Mutating a minibinder against a Streptomyces MmpS family protein

The target is an MmpS family membrane protein from Streptomyces.

Target sequence: MSLQTRRRSRGTLYLALGGLAVACLGFGGGLWAKDHTVWFKRLRGGNAWFLTYQGGAVGGQGQATAVRYRFNPDSFQPVHHIARLGRTPLPWSAHALVNTGEVARVEVAPDAHTVATCRILLDDVRVVAEGRSPAPGRPAVCQVTTSSTPEKWPR

Starting minibinder sequence: GVAKVYYPDDVYALPPTGDYAIYKFVRRGDDFYYDKTVFVDSEEEAEAYIDKYETEDTLFEYYPVNQ

All structures here are computed models, so every effect on binding is a prediction rather than a measurement.

What does the binder mutation A13E do to the starting design?

Prediction: Computed binding stays about level. Neither alanine nor glutamate at this loop position makes lasting contact with the target, which may explain the indifference. The pose shifts and binder E61 comes to rest against target A83, but the starting design remains the running best.

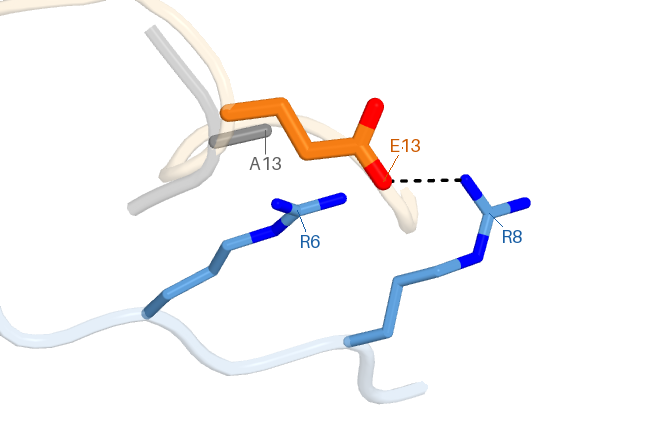
A13E near target R6 and R8, with the old binder laid onto the new pose; in close-ups the old side chain is gray, the new one orange and target residues blue. The close-ups each come from a single predicted structure, whose polar contacts are dashed; only those that persist from model to model count as bonds in the text.

How does the starting design respond to V2D?

Prediction: Predicted affinity increases, and this candidate becomes the running best. The loop valine lies against target Y14, whereas the aspartate finds no regular partner. The pose moves, and binder V5 gains a backbone hydrogen bond with target R6. The gain may come from this rearrangement, since no direct aspartate contact accounts for it.

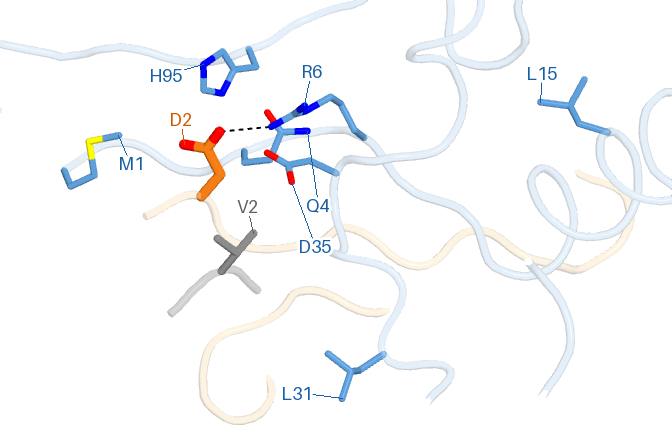
V2D, with target residues including Q4, R6 and H95.

With D2 in place, what follows from Y23T?

Prediction: Computed binding goes down, so Y23 stays. In the binder's first strand, the tyrosine reaches target H81 and the shorter threonine does not. As the pose shifts, binder Y12 loses target V79 and H81 and the V5 backbone bond disappears, while new packing forms around target L85 and G86. These mixed changes do not single out a cause.

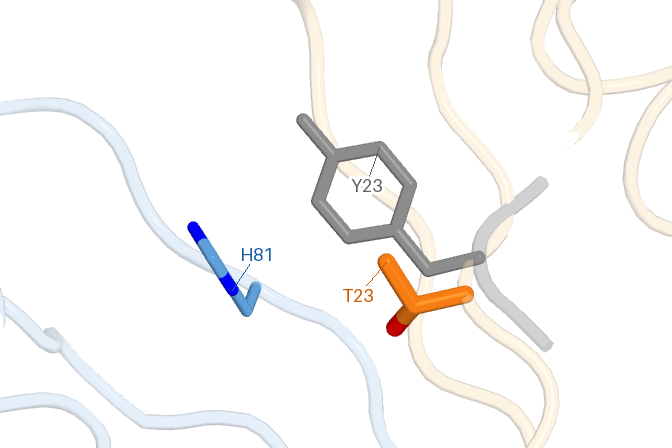
Y23T beside target H81.

What happens when the running best takes E61F?

Prediction: Predicted affinity decreases sharply, and the candidate is dropped. From the binder's third strand, E61 lies against target F71 and hydrogen-bonds to target H81. Phenylalanine cannot supply that bond, a plausible reason for the loss, though the mutant cannot be placed reliably enough to read its contacts.

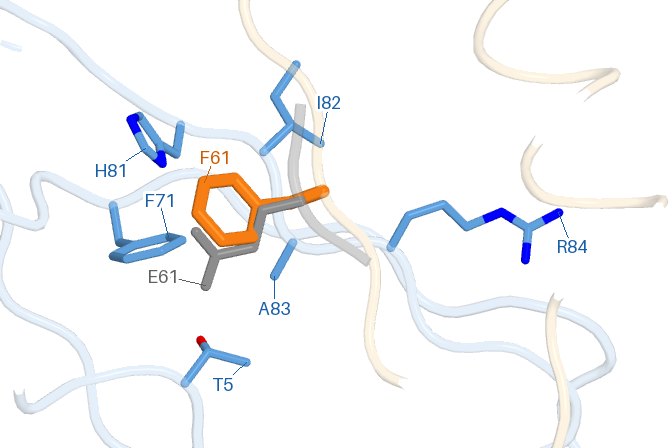
E61F laid onto the earlier pose, near target F71, H81, I82 and A83.

What is the effect of Y12E, in a binder loop?

Prediction: Computed binding goes down steeply, and Y12 is kept. The tyrosine rests on target V79 and hydrogen-bonds to target H81. Glutamate replaces a broad ring with a charged group, perhaps a poor neighbor for valine. The mutant's pose is too uncertain to confirm this.

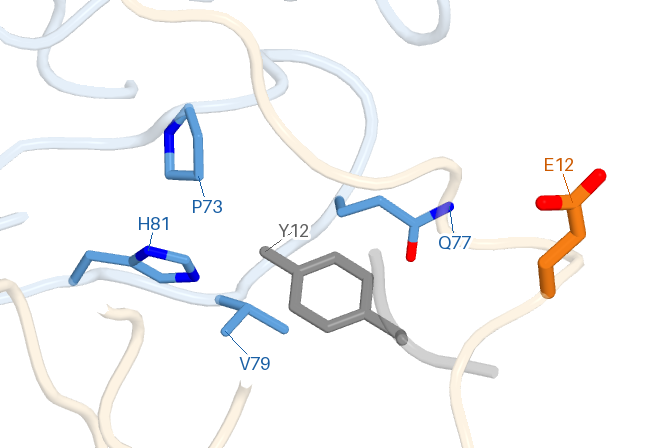
Y12E laid onto the earlier pose, near target P73, Q77, V79 and H81.

How does E61M compare with the running best?

Prediction: It brings a large decrease in predicted affinity and is set aside. Methionine keeps the packing on target F71 and adds target A83, but gives up the hydrogen bond to H81. In the shifted pose, binder Y12 leaves target V79 and binder V5 loses its backbone bond. Together with E61F, this suggests that nonpolar packing cannot replace the glutamate's polar tip.

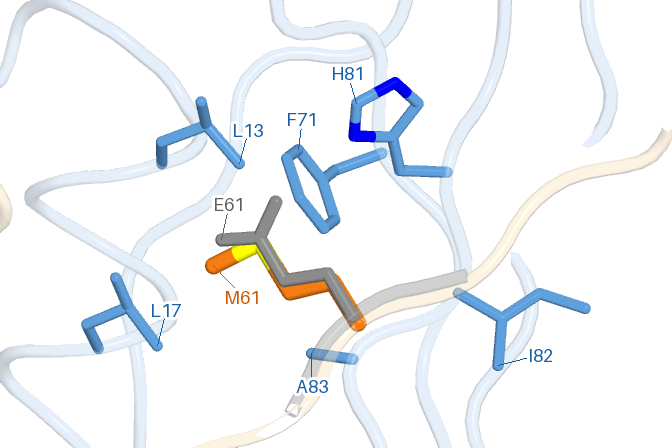
E61M near target F71, H81 and A83, with the old binder laid onto the new pose.

What does I50K do in the binder's helix?

Prediction: Computed binding goes down by a wide margin, so I50 stays. The isoleucine packs against target R84, which also forms salt bridges with nearby binder acids. Lysine would bring a positive charge close to that arginine. Repulsion is a reasonable guess, but no dependable pose emerges for the mutant.

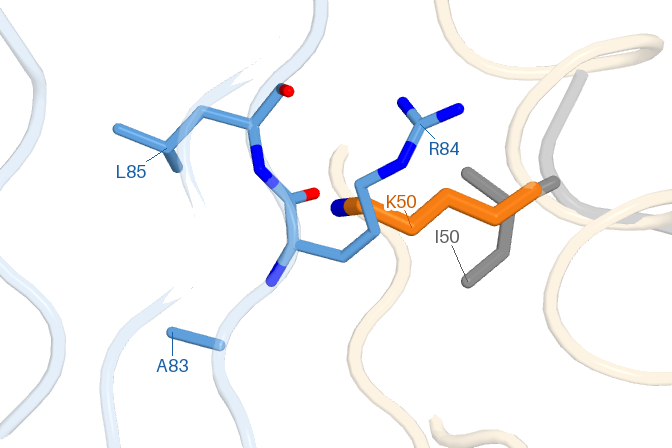
I50K laid onto the earlier pose, near target A83, R84 and L85.

What comes of the loop mutation E54L?

Prediction: Predicted affinity increases, making V2D+E54L the running best. The glutamate forms a salt bridge with target R84 and a hydrogen bond to the backbone of target G86. Leucine trades these for packing against R84, L85 and G86. The pose shifts: binder F32 meets target L85, binder E56 meets target R87 and binder D2 hydrogen-bonds to target S93, while the Y12 contacts and the V5 backbone bond are lost. Covering the nonpolar surface around L85 appears to be worth more than the salt bridge.

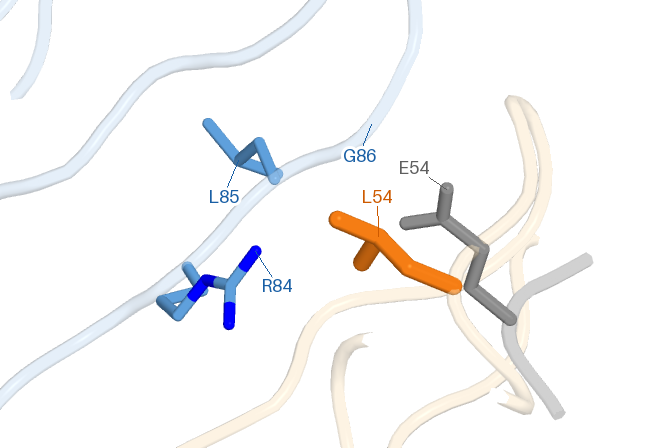
E54L with target R84, L85 and G86.

How does the running best fare with Y23I+E47D?

Prediction: Computed binding goes up, and both mutations are carried forward. Y23 has no lasting target contact in the preceding pose, and isoleucine only grazes target H81. In the helix, the shorter D47 preserves the salt bridges to target R68 and R84 and adds a hydrogen bond from its backbone to R84.

Elsewhere, binder Y12 regains its bond to target H81, binder Y62 bonds to target R68 and binder E61 packs against target A83. The binder's D2, L54 and P64 lose touch with target S93, R84 and V79, respectively. A closer fit around the arginines may help, but neither mutation can take the credit alone.

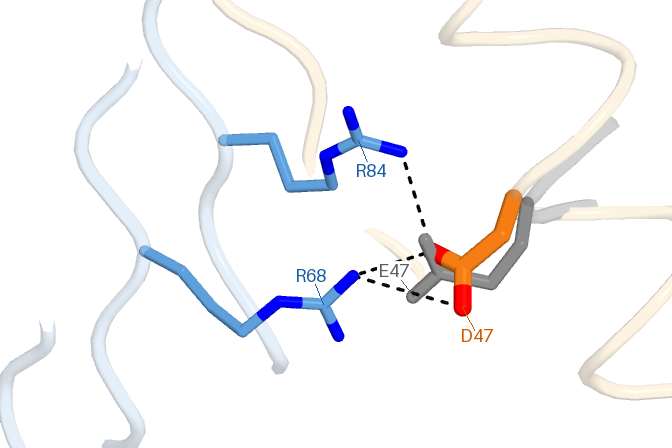
E47D with target R68 and R84.

What if the binder's I23 is trimmed by I23A?

Prediction: Predicted affinity is essentially unchanged, and the running best keeps I23. Alanine loses the light touch on target H81. Other contacts trade off, with binder Y12, for example, exchanging its H81 bond for packing on target P73. Direct contact from position 23 therefore seems dispensable in this design.

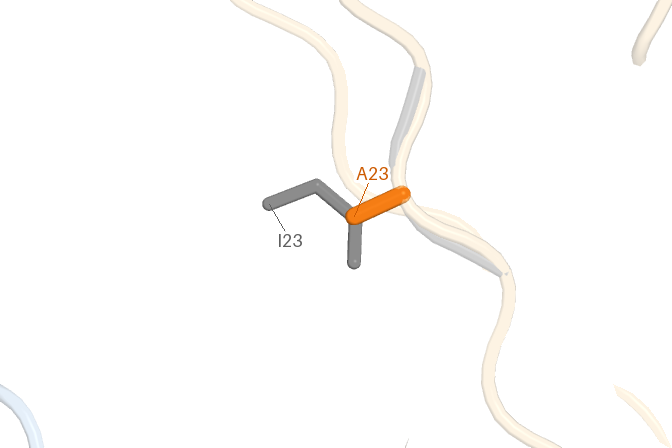
I23A, with the old binder laid onto the new pose and no target residue close enough to draw.

What is the result of F32W+Y62G?

Prediction: Computed binding goes down heavily, and neither mutation is kept. In the binder's second strand, tryptophan packs on target L85 as phenylalanine does. In the third, glycine retains the backbone pairing with target I82 but loses the tyrosine's packing on I82 and its bond to target R68. The bonds from binder Y12 to target H81 and from the D47 backbone to target R84 also go. Glycine may loosen the strand and leave a gap, although the bulkier tryptophan could contribute too.

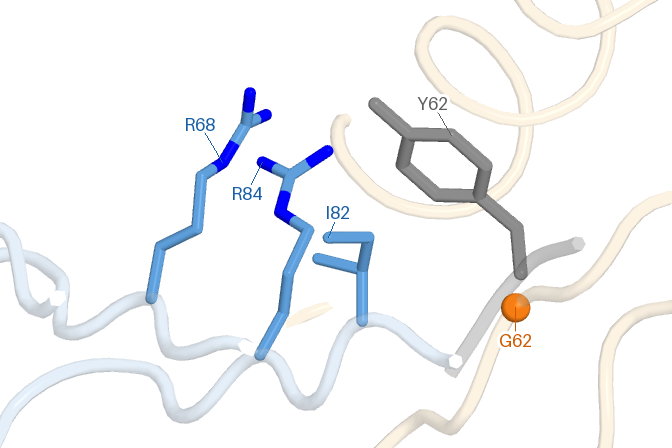
Y62G with target R68, I82 and R84.

How does L54M affect the running best?

Prediction: Computed binding holds roughly steady, so L54 stays. Methionine covers target L85 and G86 as leucine does. The pose shifts, drawing binder F32 and L59 away from L85 while binder Y7, Y62 and Q67 gain contacts with target H81, R84 and H80, respectively. Either of these similarly sized nonpolar side chains seems to suit the site.

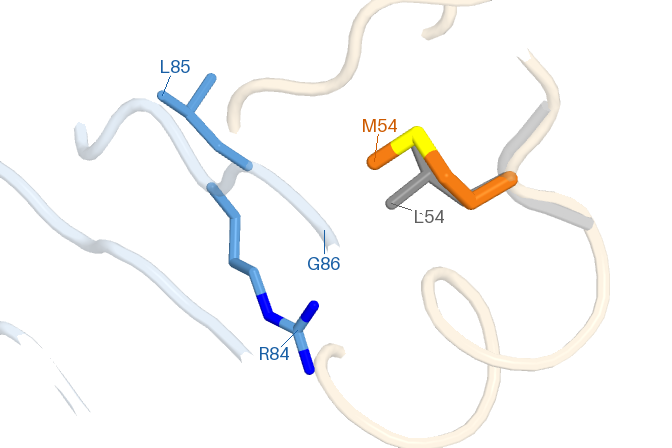
L54M near target R84, L85 and G86, with the old binder laid onto the new pose.

What does Y62M do on its own?

Prediction: Predicted affinity barely moves, and Y62 is retained. Methionine preserves both the backbone pairing and the packing with target I82, but lacks the hydrogen bond to target R68. Binder D47 also loses its R68 salt bridge and its backbone bond to target R84, while binder D2 regains target S93. Compared with the glycine candidate, this suggests that covering I82 matters more than bonding to R68, with the caveat that F32W accompanied the glycine.

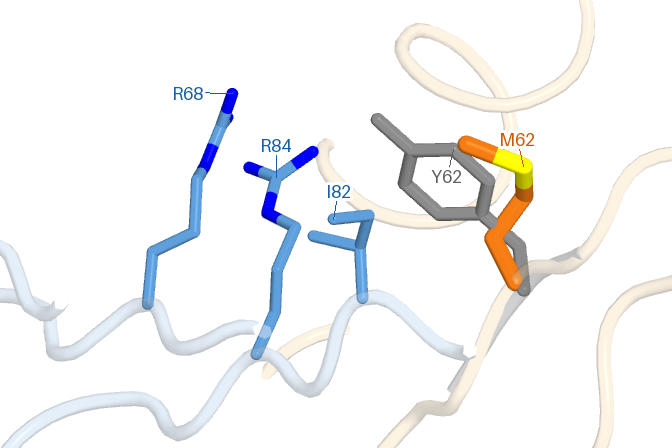
Y62M with target R68, I82 and R84.

What follows from D57N?

Prediction: There is no appreciable change in computed binding, and the running best stands. Neither residue at this binder loop position holds a contact with the target, so removing the charge probably disturbs little.

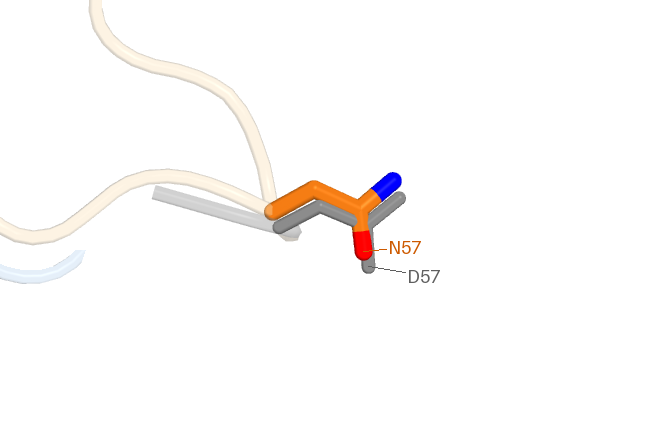
D57N, with no target residue near enough to draw.

And what of T58A, in the binder's third strand?

Prediction: Predicted affinity remains about the same, and T58 stays. Threonine and alanine both merely brush target R84, L85 and G86, suggesting that the threonine's hydroxyl and methyl groups add little here.

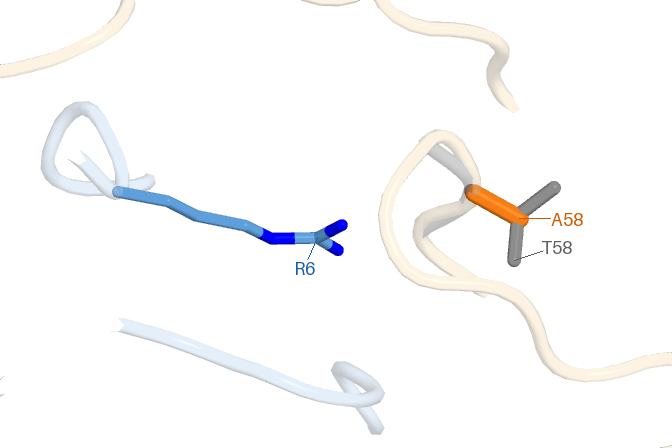
T58A near target R6, with the old binder laid onto the new pose.

What happens with D2G+L54F?

Prediction: A large decrease in predicted affinity rules out this candidate. In the running best, binder D2 lies against target H95 and hydrogen-bonds to its side chain and backbone; glycine loses all of this. Phenylalanine at position 54 keeps target L85 and G86 and also reaches A66 and R84, yet binder Y12, D47 and E61 each lose a contact. The missing H95 attachment, the larger ring or both could be responsible.

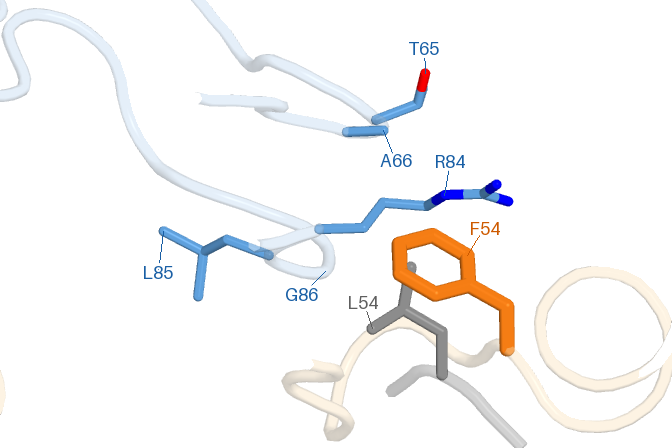
L54F with target T65, A66, R84, L85 and G86.

How does D47A+E56K compare with the running best?

Prediction: Computed binding goes down, and the pair is discarded. Alanine at position 47 gives up the salt bridges to target R68 and R84 and the backbone bond, leaving only a faint touch on R84. Lysine at position 56 packs against target R87 as glutamate does, but puts like charges together. Binder Y12 also loses its bond to target H81. Both mutations make the binder less negative beside target arginines, a likely cause, though their effects cannot be separated.

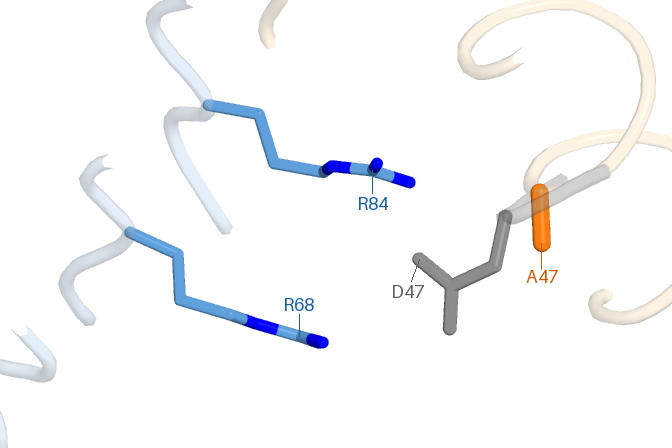
D47A with target R68 and R84.

The best design overall carries V2D+Y23I+E47D+E54L. Its predicted affinity is far above that of the starting design, and its interface is modeled with confidence.

Final sequence: GDAKVYYPDDVYALPPTGDYAIIKFVRRGDDFYYDKTVFVDSEEEADAYIDKYLTEDTLFEYYPVNQ

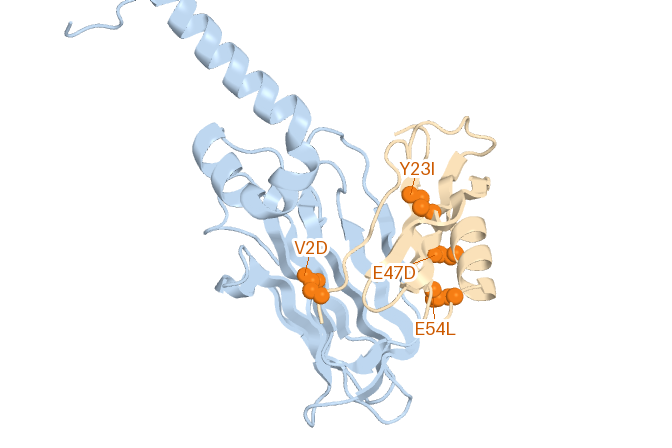
The final complex, with the target pale blue, the binder pale orange and side chains that differ from the start as orange spheres.

The predictions favor a binder whose third strand pairs with the target's, through backbone bonds from binder F60 to target R84 and from binder Y62 to target I82. On that strand, they favor glutamate at position 61, bonded to target H81, and a substantial side chain at 62, tyrosine or methionine, over I82. Binder Y12 and Y63 add aromatic packing on target V79 and H81.

Around target R68 and R84, the models favor acids in the binder's helix, D47 and D51, with nonpolar I50 against R84. Target L85 calls for nonpolar cover, supplied by binder F32, L59 and L54, with methionine also tolerated at 54. Aspartate is favored over valine at binder position 2 and reaches target H95 in the final model. Positions 13, 57 and 58 tolerate the mutations tried, and position 23 accepts alanine in place of isoleucine, although threonine in place of tyrosine lowers computed binding.

The predictions argue against nonpolar replacements for binder E61, glutamate at 12 and lysine at 50. With less certainty, because the mutations come in pairs, they also discourage glycine at 2 or 62, larger rings at 32 or 54, and removing or reversing the binder's negative charges beside the target's arginines.